The target is soluble cytochrome b562 from Pseudomonadota.

Target sequence: MTILRHFTAVAASLLIAVPAFASDSDHFKGHPANTLEQAIANFSEYNSKLEKVLAGDLTPEAMNEVHLLTYTLENALQKLDDEIDALEDTLEKVHKASERADTDTVRSAGEQYLSNSREIVK

Starting nanobody, numbered sequentially along the chain: QVQLVESGGGLVQPGGRLRLSCAASGFTSPIFFMQWYRQSPGTERELVAAIIGSGSLTDYGDSVKGRFTISRDNAKTTVYLEMNSLKPEDTATYYCSAHAEDGDYWGRGTQVTVSS

Predicted complex (target, then binder):
Amino acid sequence: MTILRHFTAVAASLLIAVPAFASDSDHFKGHPANTLEQAIANFSEYNSKLEKVLAGDLTPEAMNEVHLLTYTLENALQKLDDEIDALEDTLEKVHKASERADTDTVRSAGEQYLSNSREIVK
Amino acid sequence: QVQLVESGGGLVQPGGRLRLSCAASGFTSPIFFMQWYRQSPGTERELVAAIIGSGSLTDYGDSVKGRFTISRDNAKTTVYLEMNSLKPEDTATYYCSAHAEDGDYWGRGTQVTVSS
């Protein structure tokens, strides 16, 4: 959240003093999850990979495996969080439309809510 | 002094092969993983591949999975990217990168051009 420190004004000397360093945290941060389907698939696949690592000895190399795997899991979780926020907004629209007996909005937004929610919970 | 030096780029025909190398030296902190990124003009950098340990875990960008292979040598001082079935859309500057305990390091890149 605190935008000021990480992306502070152009006066930040890192942009000028170290052209070989990238301007943001410049390492692999996992597979992106650009769609809900992608997020669910990545979540499932990488949870399975993590389960395998946790079933073995937790050596220093296993720590690095967990390190790498959790980036993709974090991205998947962030996308799921965004999608749940969107579902909450759609449900609120249905709720308010029902209070005023707006039949068309209840049906259209309600069907949208059900369609999107079933991508997460069948 | 940390250095990452890429080599092996060049001009190749579609369907061709290239092998990129990244020589790493001067690290005084543990390296968590090594990576290849690429960037075409007007686009953001995208992950191509990542590797940890002696090869115990690798990961790939969706666009190159099945065609590219990341690996390390036995001395663990060089990271490779084997690129097969190259396509014009693989044309980019390829960067070697290291995520280490003391920070992130980047090479200067090597150009790969896939064209007839």

Every structure and binding outcome here comes from computation, and none has been measured.

## Variant 1

Does G53N hurt or help the binder's hold on the target?

Prediction: It helps.

The starting design has no reliable modelled pose. With Asn53 in CDR2, the binder finds one, although the new side chain only grazes target Asn64. So light a contact hardly explains the gain; replacing a flexible glycine may steady the loop. G53N enters the baseline.

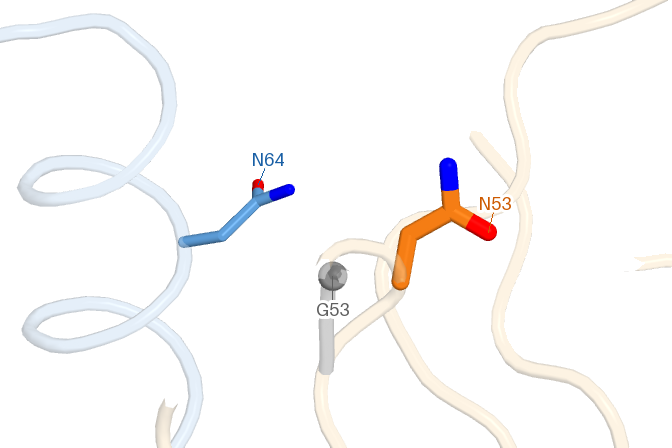
G53N beside target Asn64, with old side chains gray, new ones orange and target residues blue. Throughout, dashed lines are the polar contacts of just the one model drawn; some don't hold up in repeat predictions, and the text doesn't count them.

## Variant 2

What is the net effect on binding of adding I52G/S56G to the baseline?

Prediction: A large net loss.

In the baseline, CDR2's Ile52 rests against target Asn64, Glu65 and Leu68, while Ser56 hydrogen-bonds to target Glu61 and Glu65. Two glycines remove both side chains and probably loosen the loop, and no dependable pose remains. The edits' separate costs are unknown.

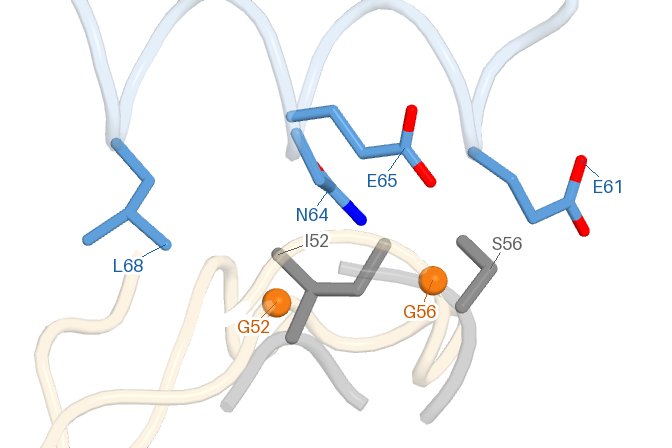
I52G/S56G with target Glu61, Asn64, Glu65 and Leu68.

## Variant 3

Does I52T/L57F make the binder bind better?

Prediction: Yes, binding goes up.

The pose shifts. Thr52 keeps isoleucine's contact with target Asn64 and adds a hydrogen bond to target Glu61. Phe57, also in CDR2, covers target Glu65 and Leu69 as leucine did, and reaches Leu68 too. Binder Gln35 gains a hydrogen bond to the backbone of target Lys29, though some other contacts lapse.

A hydroxyl beside an acid and a ring against leucines both make chemical sense, but neither can take sole credit. Both edits join the baseline.

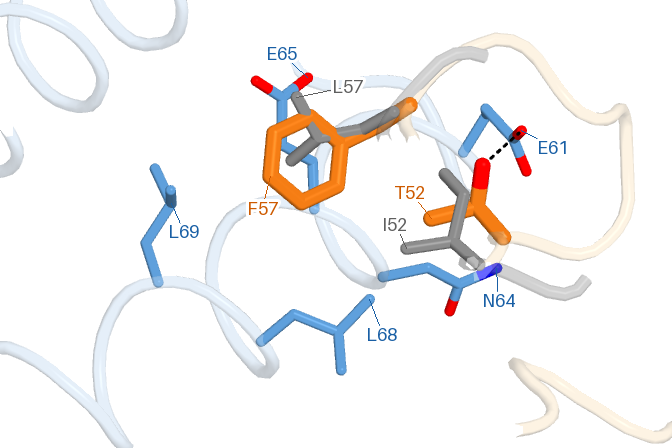
I52T/L57F with target Glu61, Asn64, Glu65, Leu68 and Leu69.

## Variant 4

Say we put F32R/F33L into the binder. Gain, loss or no real change?

Prediction: Loss.

In CDR1, Arg32 meets target Asn64 just as phenylalanine did, backbone hydrogen bond included. Leu33 retains the old ring's contacts with target His67, Leu68 and Tyr71 and adds Asn64. However, binder Gln35 loses its hold on target Lys29 and Leu68, and binder Ser56 loses its bond to target Glu61. This pair alone cannot show which edit is responsible.

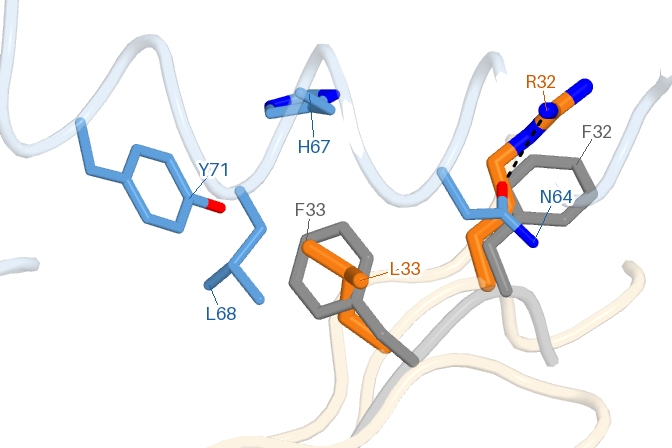
F32R/F33L with target Asn64, His67, Leu68 and Tyr71.

## Variant 5

Does the P30S variant bind more tightly or more loosely than the baseline?

Prediction: Neither; it binds about as well.

CDR1 position 30 makes no lasting target contact as proline or serine, and the loop apparently does without proline's rigidity. The baseline keeps Pro30.

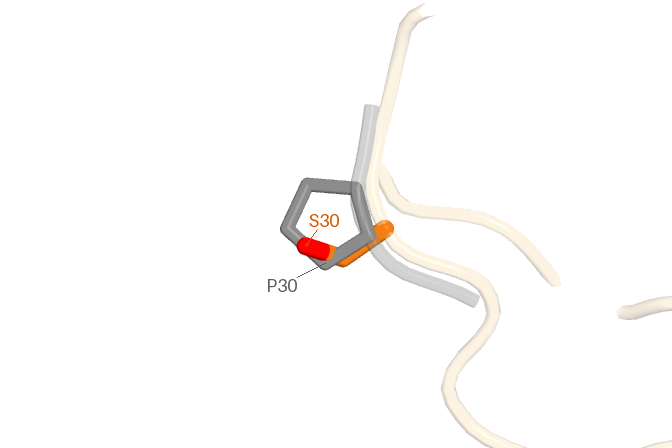
P30S, with no target residue near enough to draw.

## Variant 6

What does N53D mean for target engagement?

Prediction: Probably much weaker engagement.

Binder Asn53 only brushes target Glu61 and Asn64, yet with aspartate the model cannot place the binder reliably. The two side chains have nearly the same shape, so charge is the likely cause: a carboxylate here could be repelled by Glu61.

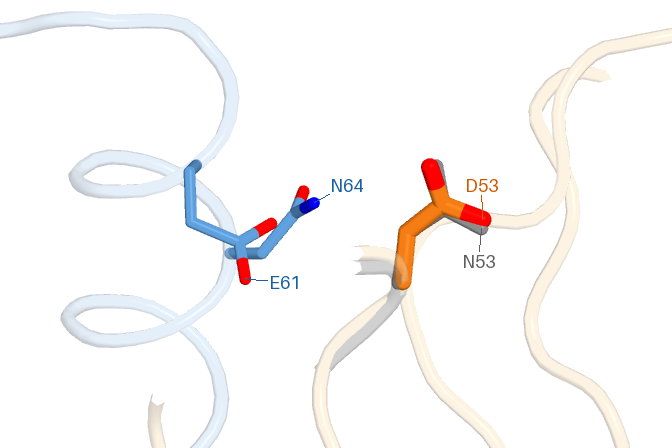
N53D laid onto the baseline pose, with target Glu61 and Asn64.

## Variant 7

Does F32R by itself hurt or help binding?

Prediction: It helps.

Arg32 preserves the backbone hydrogen bond to target Asn64. Its side chain also hydrogen-bonds to target Asn64 and His67, which phenylalanine cannot do, and lies against His67. A long hydrogen-bond donor seems to suit this polar patch.

F32R joins the baseline. Since it helps alone, the predicted loss in variant 4 points to F33L, at least in that pairing.

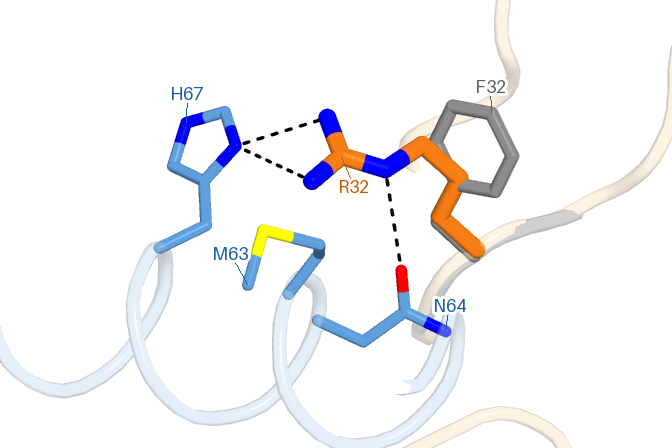
F32R with target Met63, Asn64 and His67.

## Variant 8

What is the net effect of F57E on binding?

Prediction: A large net loss.

Binder Phe57 lies across target Glu65, Leu68 and Leu69. With glutamate, no convincing pose is found. The edit probably costs twice, stripping nonpolar cover from the leucines and setting a negative charge beside Glu65.

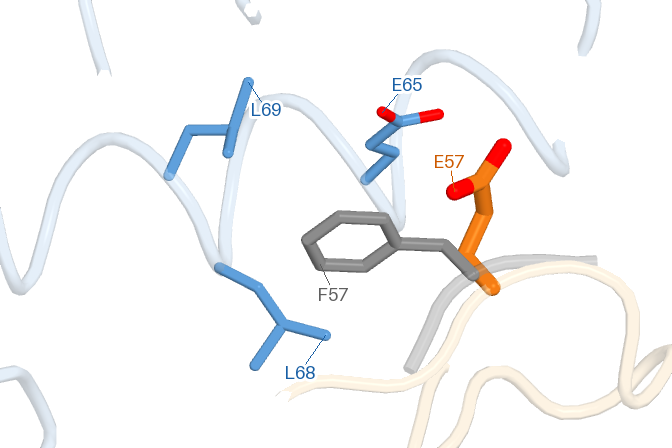
F57E laid onto the baseline pose, with target Glu65, Leu68 and Leu69.

## Variant 9

Does A50P/T52V improve binding?

Prediction: No, it binds worse.

In CDR2, Pro50 touches target Leu68 as alanine did. Val52 has threonine's shape without its hydroxyl, so it touches target Glu61 but cannot hydrogen-bond to it. Binder Gly55 also loses its backbone bond to Glu61, and new contacts elsewhere evidently fail to compensate. The missing hydroxyl is a plausible cause, but proline may also strain the backbone.

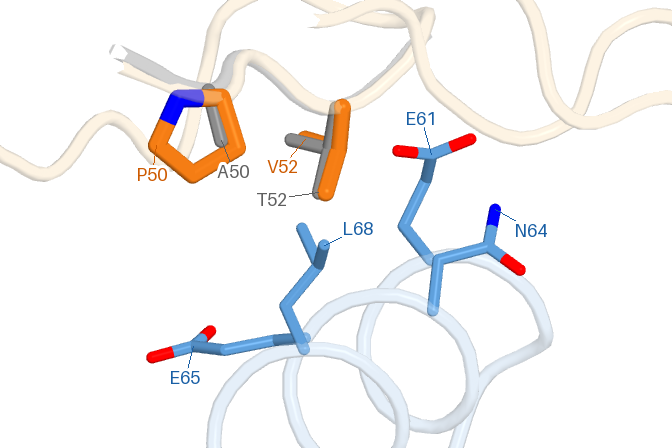
A50P/T52V with target Glu61, Asn64, Glu65 and Leu68.

## Variant 10

Suppose the binder carries F33W/T52Q. Gain, loss or no real change?

Prediction: A heavy loss.

Binder Phe33 normally nestles against target His67, Leu68 and Tyr71, while Thr52 bonds to target Glu61 and sits against Asn64 and Glu65. Both replacements are larger, and the variant has no trustworthy pose. Crowding is a reasonable guess, at either site or both.

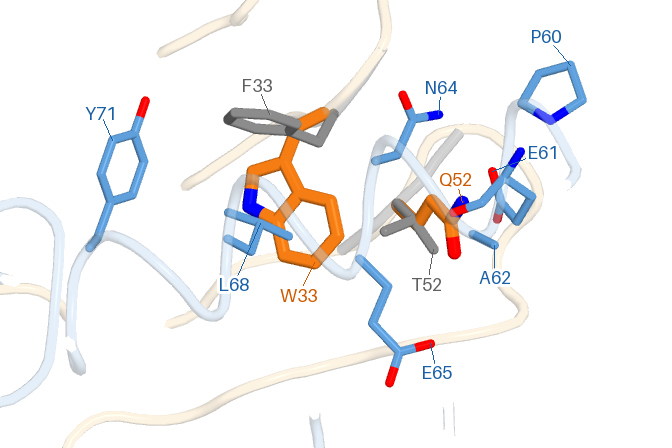
F33W/T52Q laid onto the baseline pose, with target residues including Glu61, Asn64, Glu65, Leu68 and Tyr71.

## Variant 11

Is the G55E variant a tighter or looser binder than the baseline?

Prediction: Neither; it binds about as well.

CDR2 position 55 hydrogen-bonds to target Glu61 through its backbone, and glutamate preserves that bond, although binder Ser54 loses one to the same residue. Unlike Asp53, this acid is tolerated, perhaps because it can point away from Glu61. The baseline keeps Gly55.

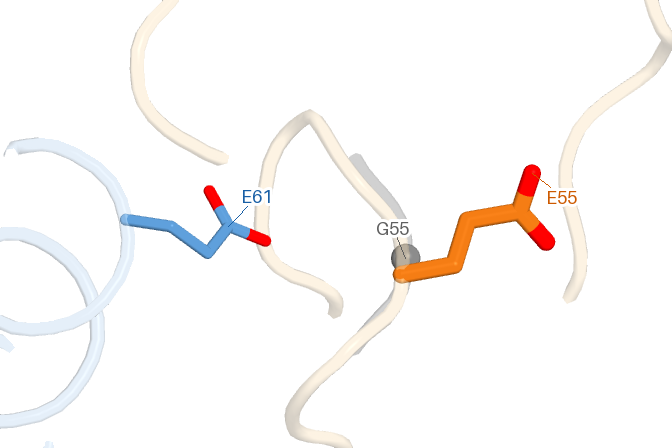
G55E with target Glu61.

## Variant 12

How does F33I/G55K affect target engagement?

Prediction: Probably much weaker engagement.

Lys55 keeps the backbone bond to target Glu61 but forms no salt bridge. Ile33 touches target Asn64, His67 and Leu68 but loses Tyr71, and neighboring binder Arg32 lets go of His67. Because position 55 tolerates glutamate, suspicion falls on losing the Phe33 ring, though lysine is not cleared.

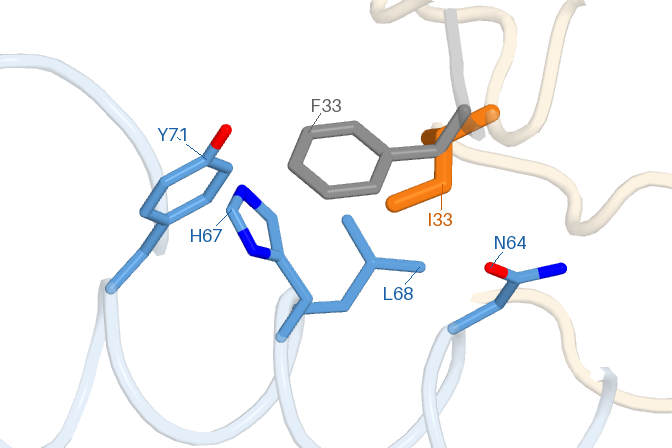
The F33I edit with target Asn64, His67, Leu68 and Tyr71.

## Variant 13

Does T52P hurt or help binding?

Prediction: It hurts badly.

Pro52 leans on target Glu65 and Leu68, giving up threonine's contact with Asn64 and its hydrogen bond to Glu61. Binder Ser54 and Gly55 lose their Glu61 bonds too, despite some new contacts elsewhere. Proline lacks both a hydroxyl and a backbone NH, and likely reshapes the loop that grips this glutamate.

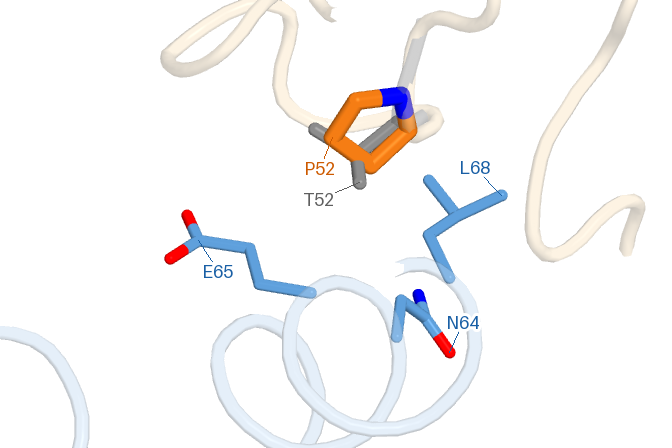
T52P with target Asn64, Glu65 and Leu68.

## Variant 14

What is the net effect of F57L/H99L on binding?

Prediction: No appreciable net effect.

Leu57 still meets target Glu65 and Leu69 but falls short of Leu68. In CDR3, Leu99 rests on target His67 as histidine did. Hydrogen bonds are traded elsewhere: binder Tyr37 and Ser56 gain, while Gln35 and Ser54 lose. The edits may each be harmless or may offset one another, and neither is kept.

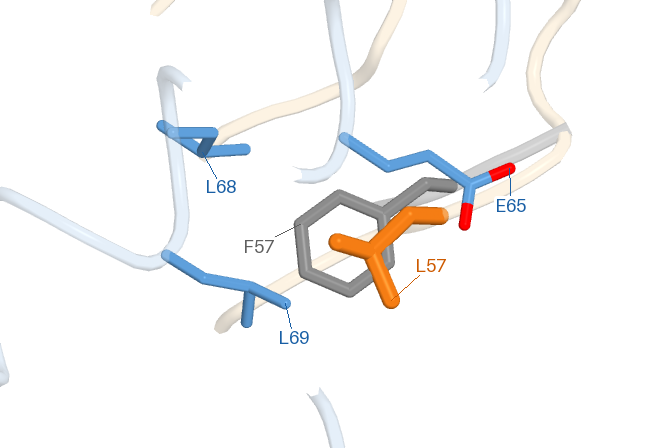
The F57L edit with target Glu65, Leu68 and Leu69.

## Variant 15

Does R32L/F57L make the binder bind better?

Prediction: No, it binds worse.

Leu32 hardly reaches target Asn64, and Arg32's hydrogen bonds to Asn64 and His67 disappear. Leu57 again misses target Leu68, and binder Gly55 and Ser56 lose backbone bonds to target Glu61. Since F57L is tolerated alongside H99L, losing arginine is the likelier cause, consistent with variant 7.

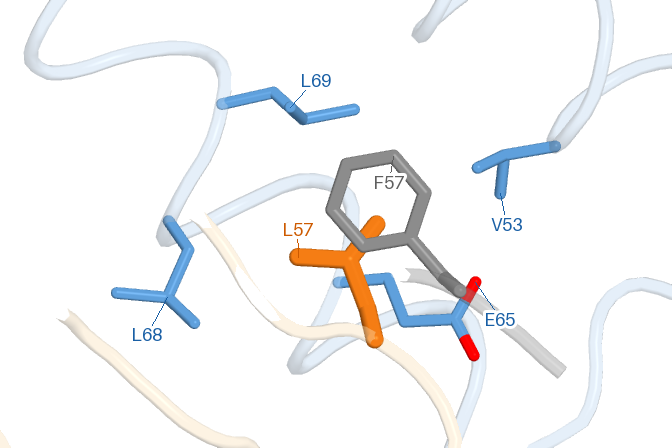
The F57L edit with target Val53, Glu65, Leu68 and Leu69.

## Variant 16

Say we build in G55A/S56P. Gain, loss or no real change?

Prediction: A heavy loss.

Binder Ser56 bonds to target Glu61 through both backbone and side chain. Pro56 can donate neither bond and has no stable target contact. Ala55 loses glycine's backbone bond and only skims Glu61. Proline is the stronger suspect, as position 55 accepts a larger residue in variant 11, but it is not tested alone.

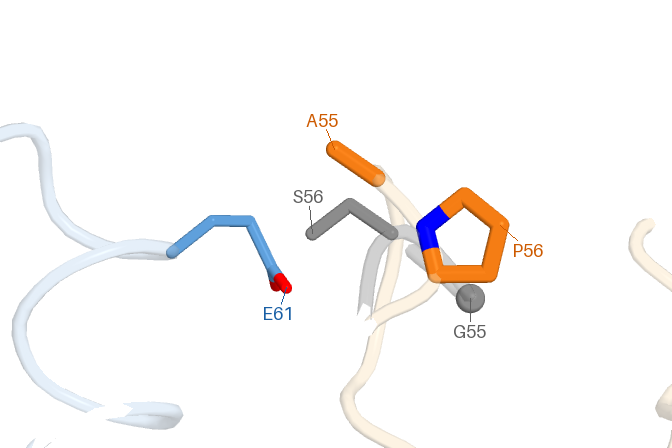
G55A/S56P with target Glu61.

## Variant 17

Does the F57Y/A100L variant bind more tightly or more loosely than the baseline?

Prediction: More tightly.

Tyr57 keeps the ring's contacts with target Glu65, Leu68 and Leu69. CDR3 position 100 has no persistent target contact before or after. Binder Asn53 gains a backbone hydrogen bond to target Glu61, while Gln35 loses its bond to target Lys29. These contacts do not clearly explain the gain or assign it to either edit. Both join the baseline.

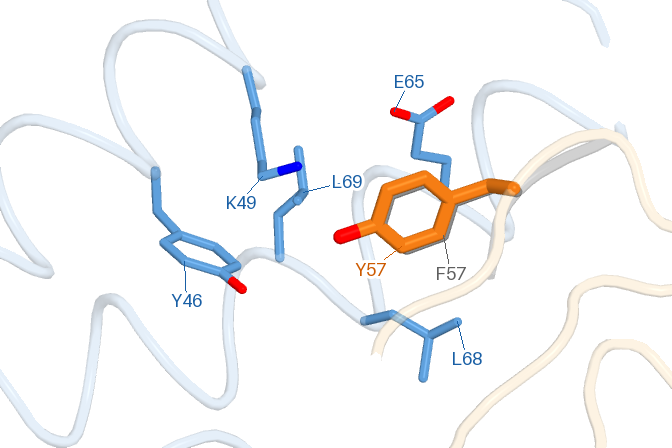
The F57Y edit with target Tyr46, Lys49, Glu65, Leu68 and Leu69.

## Variant 18

What is the consequence of Y57N for target engagement?

Prediction: Probably weaker engagement.

Asn57 touches target Glu65 but neither Leu68 nor Leu69, and binder Asn53 and Ser56 lose backbone bonds to target Glu61. A short polar side chain apparently cannot cover the leucines, and that cover may also help seat CDR2. Tyr57 stays.

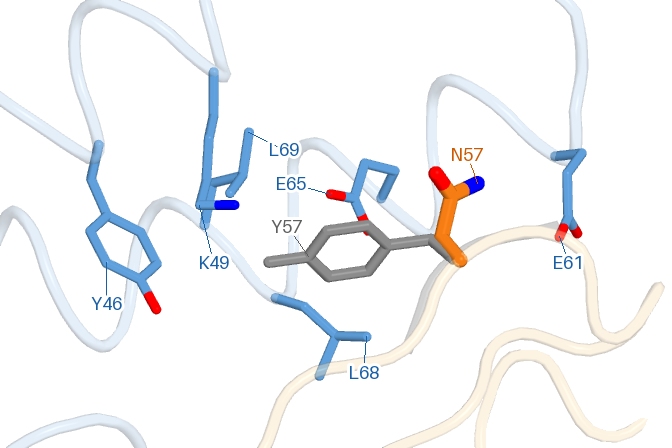
Y57N with target Tyr46, Lys49, Glu61, Glu65, Leu68 and Leu69.

## The final design

The best design is variant 17, which differs from the start by F32R/I52T/G53N/L57Y/A100L. It has a confidently modelled interface and is predicted to bind far better than the starting nanobody.

Final sequence: QVQLVESGGGLVQPGGRLRLSCAASGFTSPIRFMQWYRQSPGTERELVAAITNSGSYTDYGDSVKGRFTISRDNAKTTVYLEMNSLKPEDTATYYCSAHLEDGDYWGRGTQVTVSS

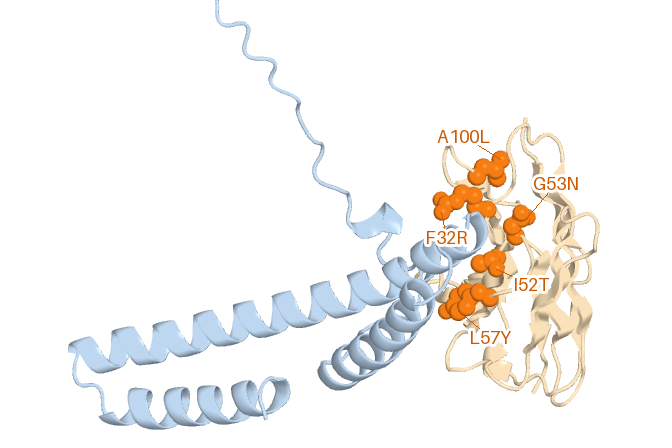
The final complex, with the target pale blue, the binder pale orange and side chains changed from the start as orange spheres.

## What the predictions favor

At target Glu61, the predictions favor a cluster of hydrogen bonds from CDR2: the hydroxyls of binder Thr52, Ser54 and Ser56, plus the backbone at 53, 54 and 56. Position 53 does well with neutral asparagine.

Along the same target helix, binder position 57 needs a sizeable nonpolar surface against Leu68 and Leu69. Aromatic rings cover both, and leucine can suffice. Binder position 33 does best with phenylalanine against target His67, Leu68 and Tyr71, although its replacements are tested only in pairs. Binder position 32 favors arginine, which bonds to target Asn64 and His67.

The target's loop from His27 to His31 is held largely by binder framework residues, including Tyr37, Glu44, Arg45 and Trp106, with a salt bridge from binder Asp104 to target Lys29. No variant edits these positions, so their preferences are unknown.

In the binder, the predictions argue against acids at 53 and 57, a short polar residue at 57 and proline at 52. Paired edits also caution against proline at 56 and glycines at 52 and 56. Serine at 30 and glutamate at 55 are tolerated but bring no predicted gain.